Engineer: A helical tyrosine in Control of competence regulator ComK, YlbF/YmcA, from Eggerthia catenaformis, lies against two CDR3 side chains of our starting nanobody. Both chains are numbered sequentially, without antibody numbering.

The target, possibly one domain of the protein, is MNMDYDLLEQLIESIKQEQCYQDFMKAKRDIDSKQNILLLISRIKEKEQQYQEMMKYKNYISLDDLKEEIRNLKISLYSYNEVIVYNSCLKILNNRLDEISNILFNGVSDELVTSRIGKIYESYFRKV

The starting nanobody is QVQLQESGGGLVQAGGSLRLSCTASGRTFSDYDMGWFRQAPGKEREFVATVNWNGSYTDYADSVKGRFTISRDNAKNTVYLQMNSLKPEDTAVYYCAAGQWGLGFFESDYDYWGQGTQVTVSS

The predicted pose of the binder on its target:
């Protein structure tokens, strides 16, 4: 099979030039520059990992204090404007990537979609 | 954009069962943790159940443990909530939610929300 990987690379570069990608990358850099936000994110990840590991012992120990601690850390994290902007930009970028993925799958499968029932005797000569 | 649509709500007698379904649009469903929340009249929306993206982690609110079961079918882009031994206090609008952050107990763990389906349990 002769896949033209140069065209795939051009598509990737085109996506990186879109405003939604650039907005997300700026939002990510803004978070990366804030040590207090990075430490808070790291703390939340540590506490969530601790919670998941302790879940197997939940019949023997209460996890309520750990759960409340995680809740308070997340409230603090979502109070930062940089975090709010990052999440919004990520959602927009993910929606755009979903759109592009759907275009690719629909474009590849147009002939299969026209055969709807999947049987060769129904679909093979069904052009136009 | 992920769009979520709940179904399966309705009226049921106490002690009965219902199965809620939530179907997601998009090819990335298997990247999302899924959850169910509910809101009774005059109350805040509360956590019911969560299942992570690959199904290896589930958890439940204490009020529903042993009665409700969350499951997912990534091939069908669908999450389910099997509700057994229903009680009048289970009456609420049930919301499906999808996200990629956290353990799934908190509304802030979810980025996309369905419009809700009414469950009414008569005594």
């Amino acid at each position: 099979m002769n896949m033209d990987y140069d065209l795939l690379e051009q598509l990737i570069e085109s996506i990186k030039q879109e405003q939604c990608y650039q907005d997300f990358m700026k939002a990510k850099r803004d978070i990366d520059s804030k040590q207090n936000i990075l430490l808070l994110i790291s703390r939340i990840k540590e506490k969530e990992q601790q919670y998941q590991e302790m879940m197997k012992y939940k019949n023997y120990i209460s996890l309520d204090d750990l759960k409340e601690e995680i809740r308070n850390l997340k409230i603090s994290l979502y109070s930062y404007n940089e975090v709010i902007v990052y999440n919004s930009c990520l959602k927009i970028l993910n929606n755009r990537l979903d759109e592009i993925s759907n275009i690719l799958f629909n474009g590849v499968s147009d002939e299969l979609v026209t055969s709807r029932i999947g049987k060769i005797y129904e679909s093979y000569f069904r052009k136009v | 954009q992920v769009q979520l649509q709940e179904s399966g709500g309705g009226l049921v007698q106490a002690g009965g069962s219902l199965r809620l379904s939530c179907t997601a649009s998009g090819r990335t469903f298997s990247d999302y943790d899924m959850g169910w929340f509910r809101q009774a009249p005059g109350k805040e929306r509360e956590f019911v159940a969560t299942v992570n993206w690959n199904g290896s982690y589930t958890d439940y609110a204490d009020s529903v443990k042993g009665r409700f079961t969350i499951s997912r079918d990534n091939a069908k882009n669908t999450v389910y909530l099997q509700m057994n031994s229903l009680k009048p206090e289970d009456t609420a609008v049930y919301y499906c939610a999808a996200g990629q952050w956290g353990l799934g107990f908190f509304e802030s763990d979810y980025d996309y929300w369905g419009q809700g389906t009414q469950v009414t349990v008569s005594s």

How should I read the comparisons?

Analyst: Structures and binding effects alike are computed, not measured, however believable they look. Each step edits the baseline, the best design so far, and is compared with it.

Engineer: What do D31T in CDR1 and D111Q in CDR3 do?

Analyst: The pair is predicted to be beneficial and enters the baseline. Position 31 has no stable contact either way, and 111 keeps its backbone hydrogen bond to target K91. Two negative charges disappear, but the contacts don't explain the gain.

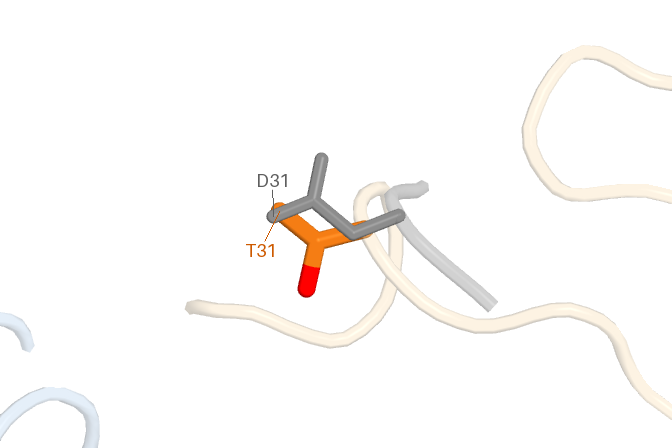
D31T, with no target residue near enough to draw; close-ups show old side chains in gray, new ones in orange and target residues in blue. Each close-up shows one of several predicted models, with close polar atoms joined by dashes; the discussion ignores those that don't recur across predictions.

Engineer: What about T28S with D59S in CDR2?

Analyst: The calculation strongly disfavors them, and they are dropped. Binder T28 hydrogen-bonds to target D98, while binder D59 bonds to target Y51, that helical tyrosine, and rests against M55. The serines may be too small, but the variant has no reliable placement to inspect.

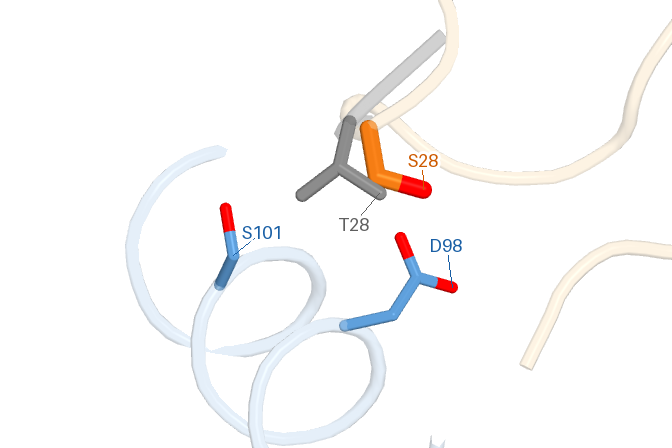
T28S laid onto the earlier pose, beside target D98 and S101.

Engineer: And R27Y, W53R and Q100L, one in each CDR?

Analyst: This variant is predicted to bind far more weakly, so the baseline stays. There, binder R27 lies against target N102 and F105, Q100 bonds to target N94, and W53 has no lasting partner. The new complex is too uncertain to single out a cause.

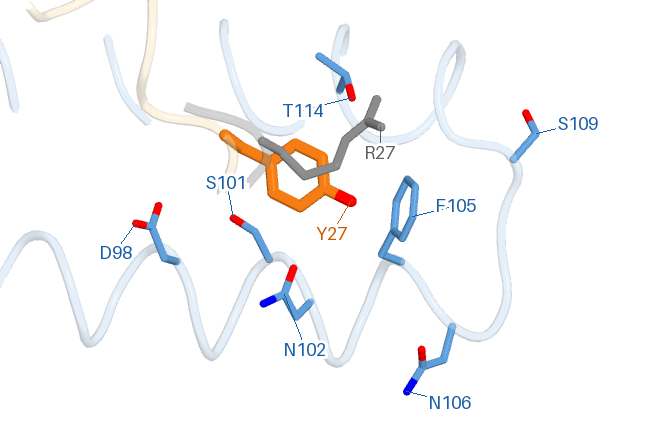
R27Y among target residues including N102, F105 and N106.

Engineer: How do D59L and L103V fare?

Analyst: They are predicted to be highly deleterious and are discarded. Leucine cannot make binder D59's hydrogen bond, and valine may not span target E48, Y51 and Q52 as binder L103 does. Both ideas are inferences, since no dependable pose emerges.

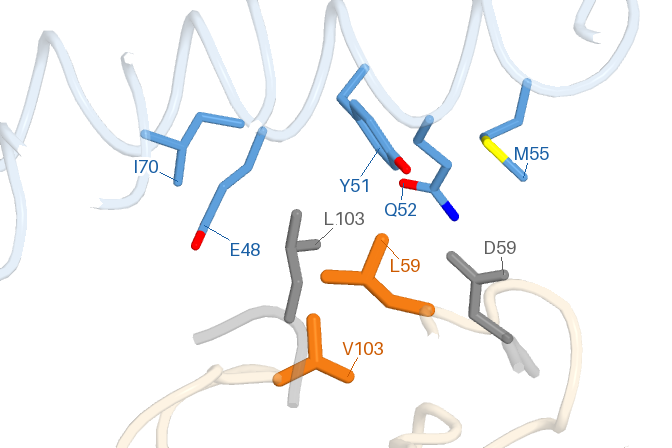
L103V and D59L near target E48, Y51, Q52 and M55.

Engineer: Suppose we combine R27Y, T28R and F106V.

Analyst: That design is predicted to bind more tightly and becomes the baseline. Binder Y27 keeps arginine's contacts with target N102 and F105, adds S101 and bonds to N106. Where threonine engaged only target D98, R28 forms a salt bridge with it, bonds to N94 and touches L97 and S101. Binder V106 keeps target R71 and K74, while binder F105 picks up I70. Broader CDR1 contact plausibly helps, though no edit is isolated.

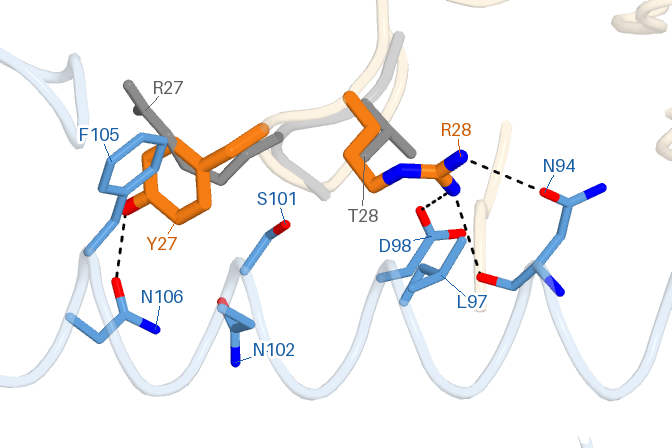
R27Y and T28R along target N94, D98, S101, N102 and F105.

Engineer: What happens with R28V, D59E and Y112N?

Analyst: Much weaker binding is predicted, and none is kept. Binder V28 merely rests on target D98, without arginine's polar bonds. E59 still bonds to target Y51 and gains a salt bridge to K67, but loses the packing on Y51 and M55. Binder N112 only grazes target K91 and N95, which tyrosine engaged. The new bridge apparently cannot offset those losses.

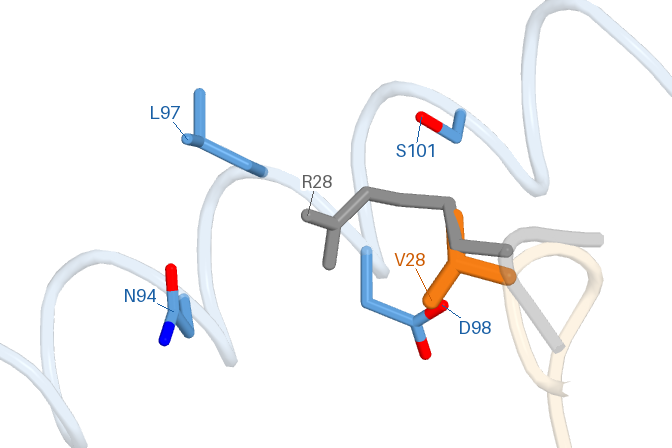
R28V beside target N94, L97, D98 and S101.

Engineer: And R28Y together with D59L?

Analyst: They are heavily disfavored by the calculation, leaving the baseline intact. Binder R28's salt bridge and D59's hydrogen bond are both at stake, but the variant cannot be placed with confidence. D59L has now appeared in two large setbacks, which casts suspicion on it.

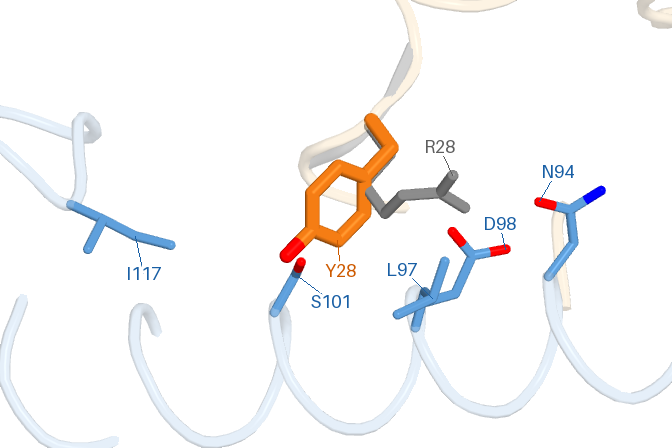
R28Y laid onto the earlier pose, near target N94, D98 and S101.

Engineer: What comes of R28T, W101L and Q111D?

Analyst: The set is predicted to be deleterious and is left behind. The nanobody shifts, with T28 losing arginine's whole network and L101 losing tryptophan's contact with target L90. Position 111 only brushes target K91 either way. That movement makes the cause hard to locate.

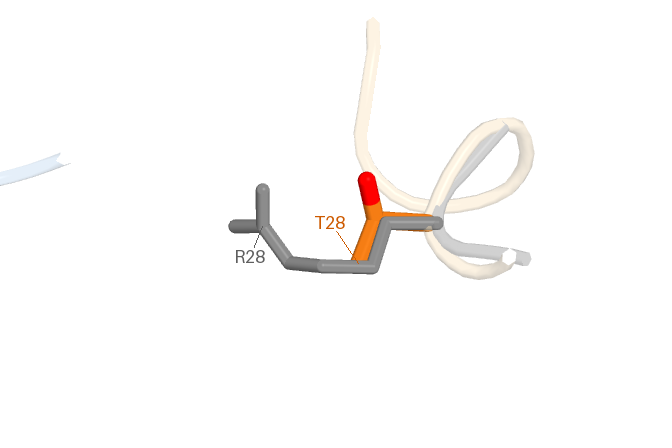
R28T with the old binder laid onto the new pose and no target residue near enough to draw.

Engineer: How about two phenylalanines, Y27F and R28F?

Analyst: The prediction is weaker binding, so neither stays. The pose moves again: binder F27 leaves tyrosine's patch and just skims target D98, while F28 lies on target S101 and V113. Neither side chain can make the former hydrogen bonds, which may have helped position CDR1.

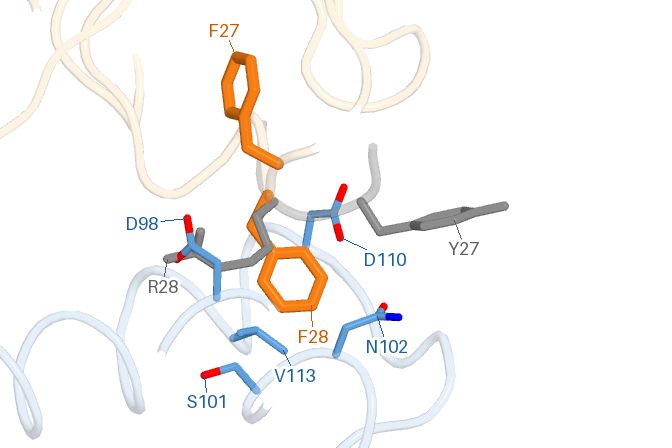
R28F and Y27F near target D98, S101 and V113, with the old binder laid onto the new pose.

Engineer: What do Y27R and S56G change?

Analyst: They are predicted to be neutral, and the baseline holds. Binder R27 keeps target F105 and trades tyrosine's other contacts for a salt bridge to D110, perhaps an even exchange. Position 56, in CDR2, has no persistent contact in either form.

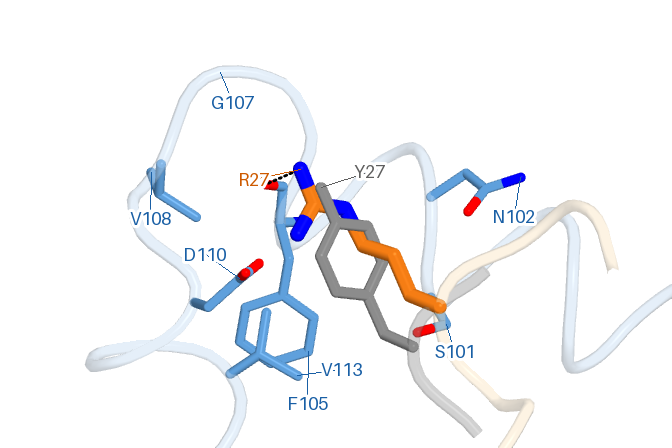
Y27R near target N102, F105 and D110.

Engineer: And G26L with Q100L?

Analyst: The calculation favors this pair, which joins the baseline. Binder L26 lightly touches target D98, where glycine had no stable contact. L100 swaps a hydrogen bond to target N94 for packing, and binder Y32 and Y112 now bond to N94. That rearrangement may outweigh the loss of binder S108's backbone bond to target Y78.

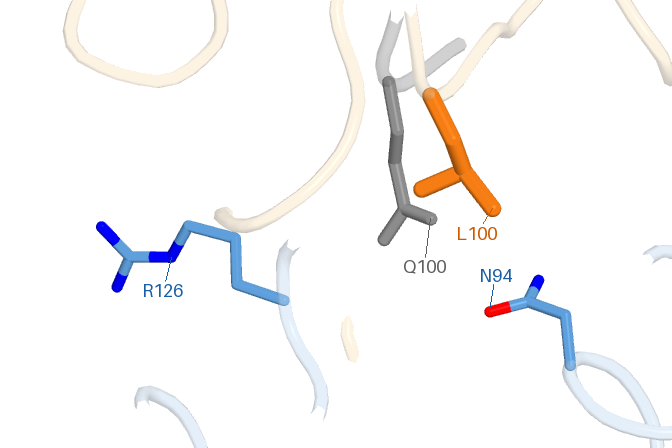
Q100L beside target N94 and R126.

Engineer: Where do Y27R, F105V and S108M lead?

Analyst: To far weaker predicted binding, so they are set aside. Binder R27 engages only target N102, and M108 rests on target Y78 as serine did. Binder V105 keeps target K67 but loses phenylalanine's contacts with Y51 and I70. Since Y27R featured in a neutral step, I suspect the lost ring, without being able to isolate it.

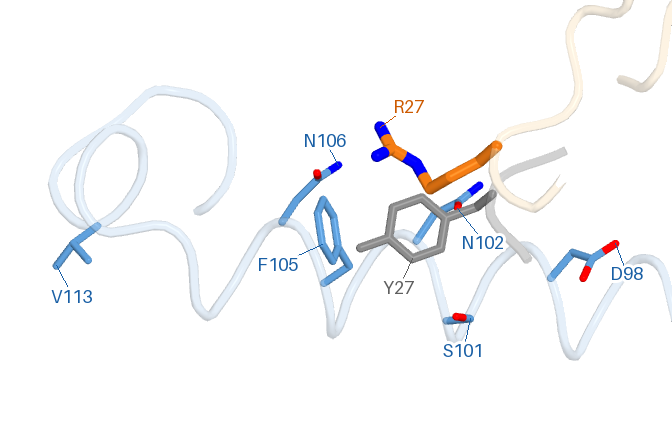
Y27R near target S101, N102 and F105.

Engineer: What about R28T, Y32L and W101F?

Analyst: No real change is predicted, and we keep the baseline. Binder T28 hydrogen-bonds to target D98 in place of the salt bridge, and L32 gives up tyrosine's bond to N94. F101 loses target Y78 and N87, keeps L90 and adds V128. New contacts from binder L26 and L100 may compensate.

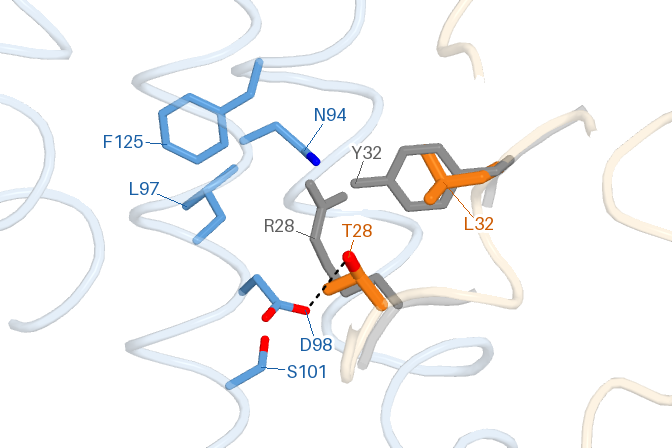
R28T and Y32L near target N94, D98 and S101.

Engineer: How does the calculation treat Y27E and D59Y?

Analyst: It disfavors them sharply, and both are dropped. Glutamate would put a negative charge near target D98. Tyrosine would remove the salt bridge that binder D59 makes to target K67 in this baseline, and might crowd Y51. Lacking a trustworthy pose, these remain guesses.

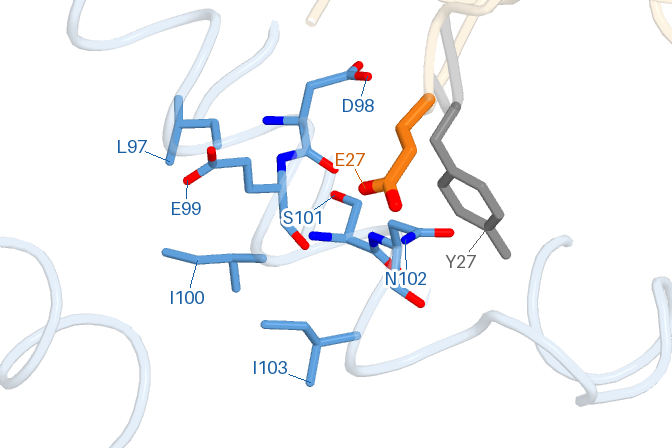
Y27E laid onto the earlier pose, near target D98, S101 and N102.

Engineer: And R28T with W101L?

Analyst: That combination is predicted to be neutral and isn't adopted. Binder T28 lacks arginine's bonds to target N94 but bonds to D98 and touches Y121. L101 only skims target Y78, N87 and L90, which tryptophan engaged. Their earlier setback may therefore reflect Q111D or the different baseline.

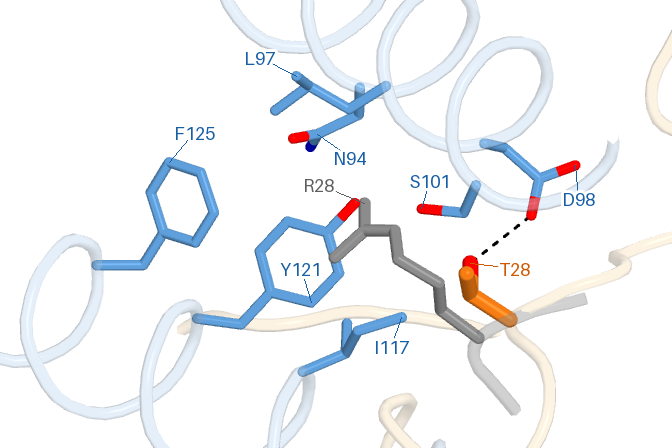
R28T near target N94, D98 and Y121.

Engineer: What follows from Y27R, T31S and Q111D?

Analyst: This design is predicted to bind more weakly and isn't retained. Binder R27 loses target S101 but bonds to N102 and N106, S31 gains a backbone bond to target R126, and 111 keeps its bond to target K91. However, binder R28 loses its salt bridge, and Y32 its bond to target N94. Restoring aspartate at 111 has twice accompanied a decline, perhaps through its charge.

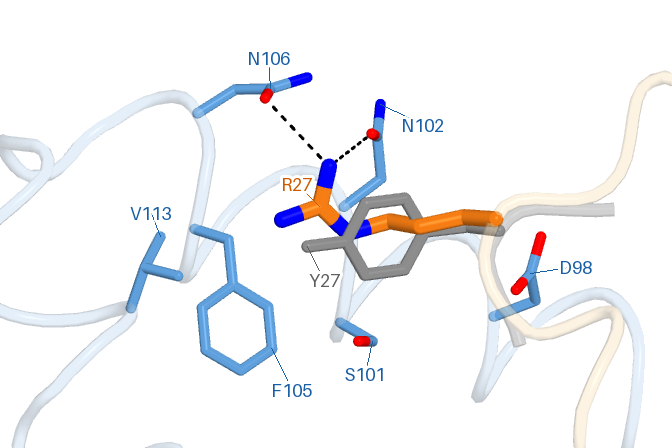
Y27R beside target N102, F105 and N106.

Engineer: What of R28H, W53R and S108L?

Analyst: Tighter binding is predicted, and all three enter the baseline. Binder H28 gives up target N94 and D98 and bonds to S101, while R53 loses tryptophan's contact with target R126. Where serine touched only target Y78, L108 lies against K74, I75 and Y78 and restores the backbone bond to Y78. That extra nonpolar contact is a plausible source of the gain, though the edits aren't separated.

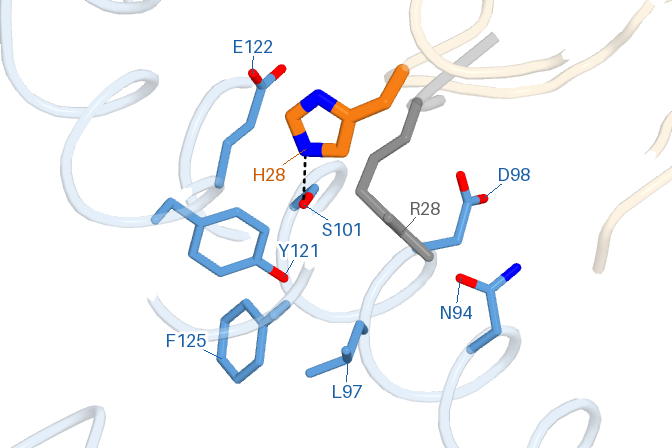
R28H near target N94, D98 and S101.

Engineer: Which design comes out best overall?

Analyst: This newest baseline, which has a confidently modelled interface and is predicted to bind far more tightly than the start. It carries G26L, R27Y, T28H, D31T, W53R, Q100L, F106V, S108L and D111Q.

Its sequence is QVQLQESGGGLVQAGGSLRLSCTASLYHFSTYDMGWFRQAPGKEREFVATVNRNGSYTDYADSVKGRFTISRDNAKNTVYLQMNSLKPEDTAVYYCAAGLWGLGFVELDYQYWGQGTQVTVSS

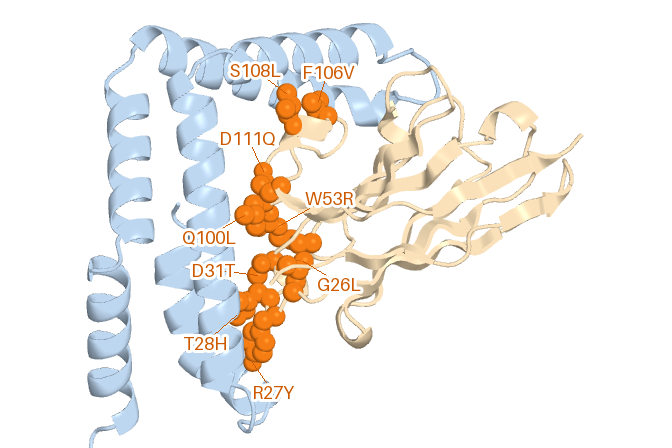
The final complex, with the target pale blue, the binder pale orange and side chains that differ from the start as orange spheres.

Engineer: So what does this target want from a binder?

Analyst: The predictions favor nonpolar CDR3 side chains along its helices: binder L103 and F105 around target Y51, V106 on target R71 and K74, and L108 against target I75 and Y78. Beside them they favor a short acid at binder 59, reaching target Y51 and K67. Binder D109 bridges to target K74 but is never varied.

Along target N94 to F105, they favor side chains that both pack and hydrogen-bond: tyrosines at binder 27, 32 and 112, with histidine or arginine at 28. Arginine at 27, leucine at 32, threonine at 28 and smaller nonpolar residues at 101 can be tolerated, depending on context.

They argue against replacing binder D59, shrinking L103, F105 or Y112, putting valine, phenylalanine or tyrosine at 28, or restoring aspartate at 111. Each warning comes from combined edits, so it applies more firmly to the combination than to any one residue.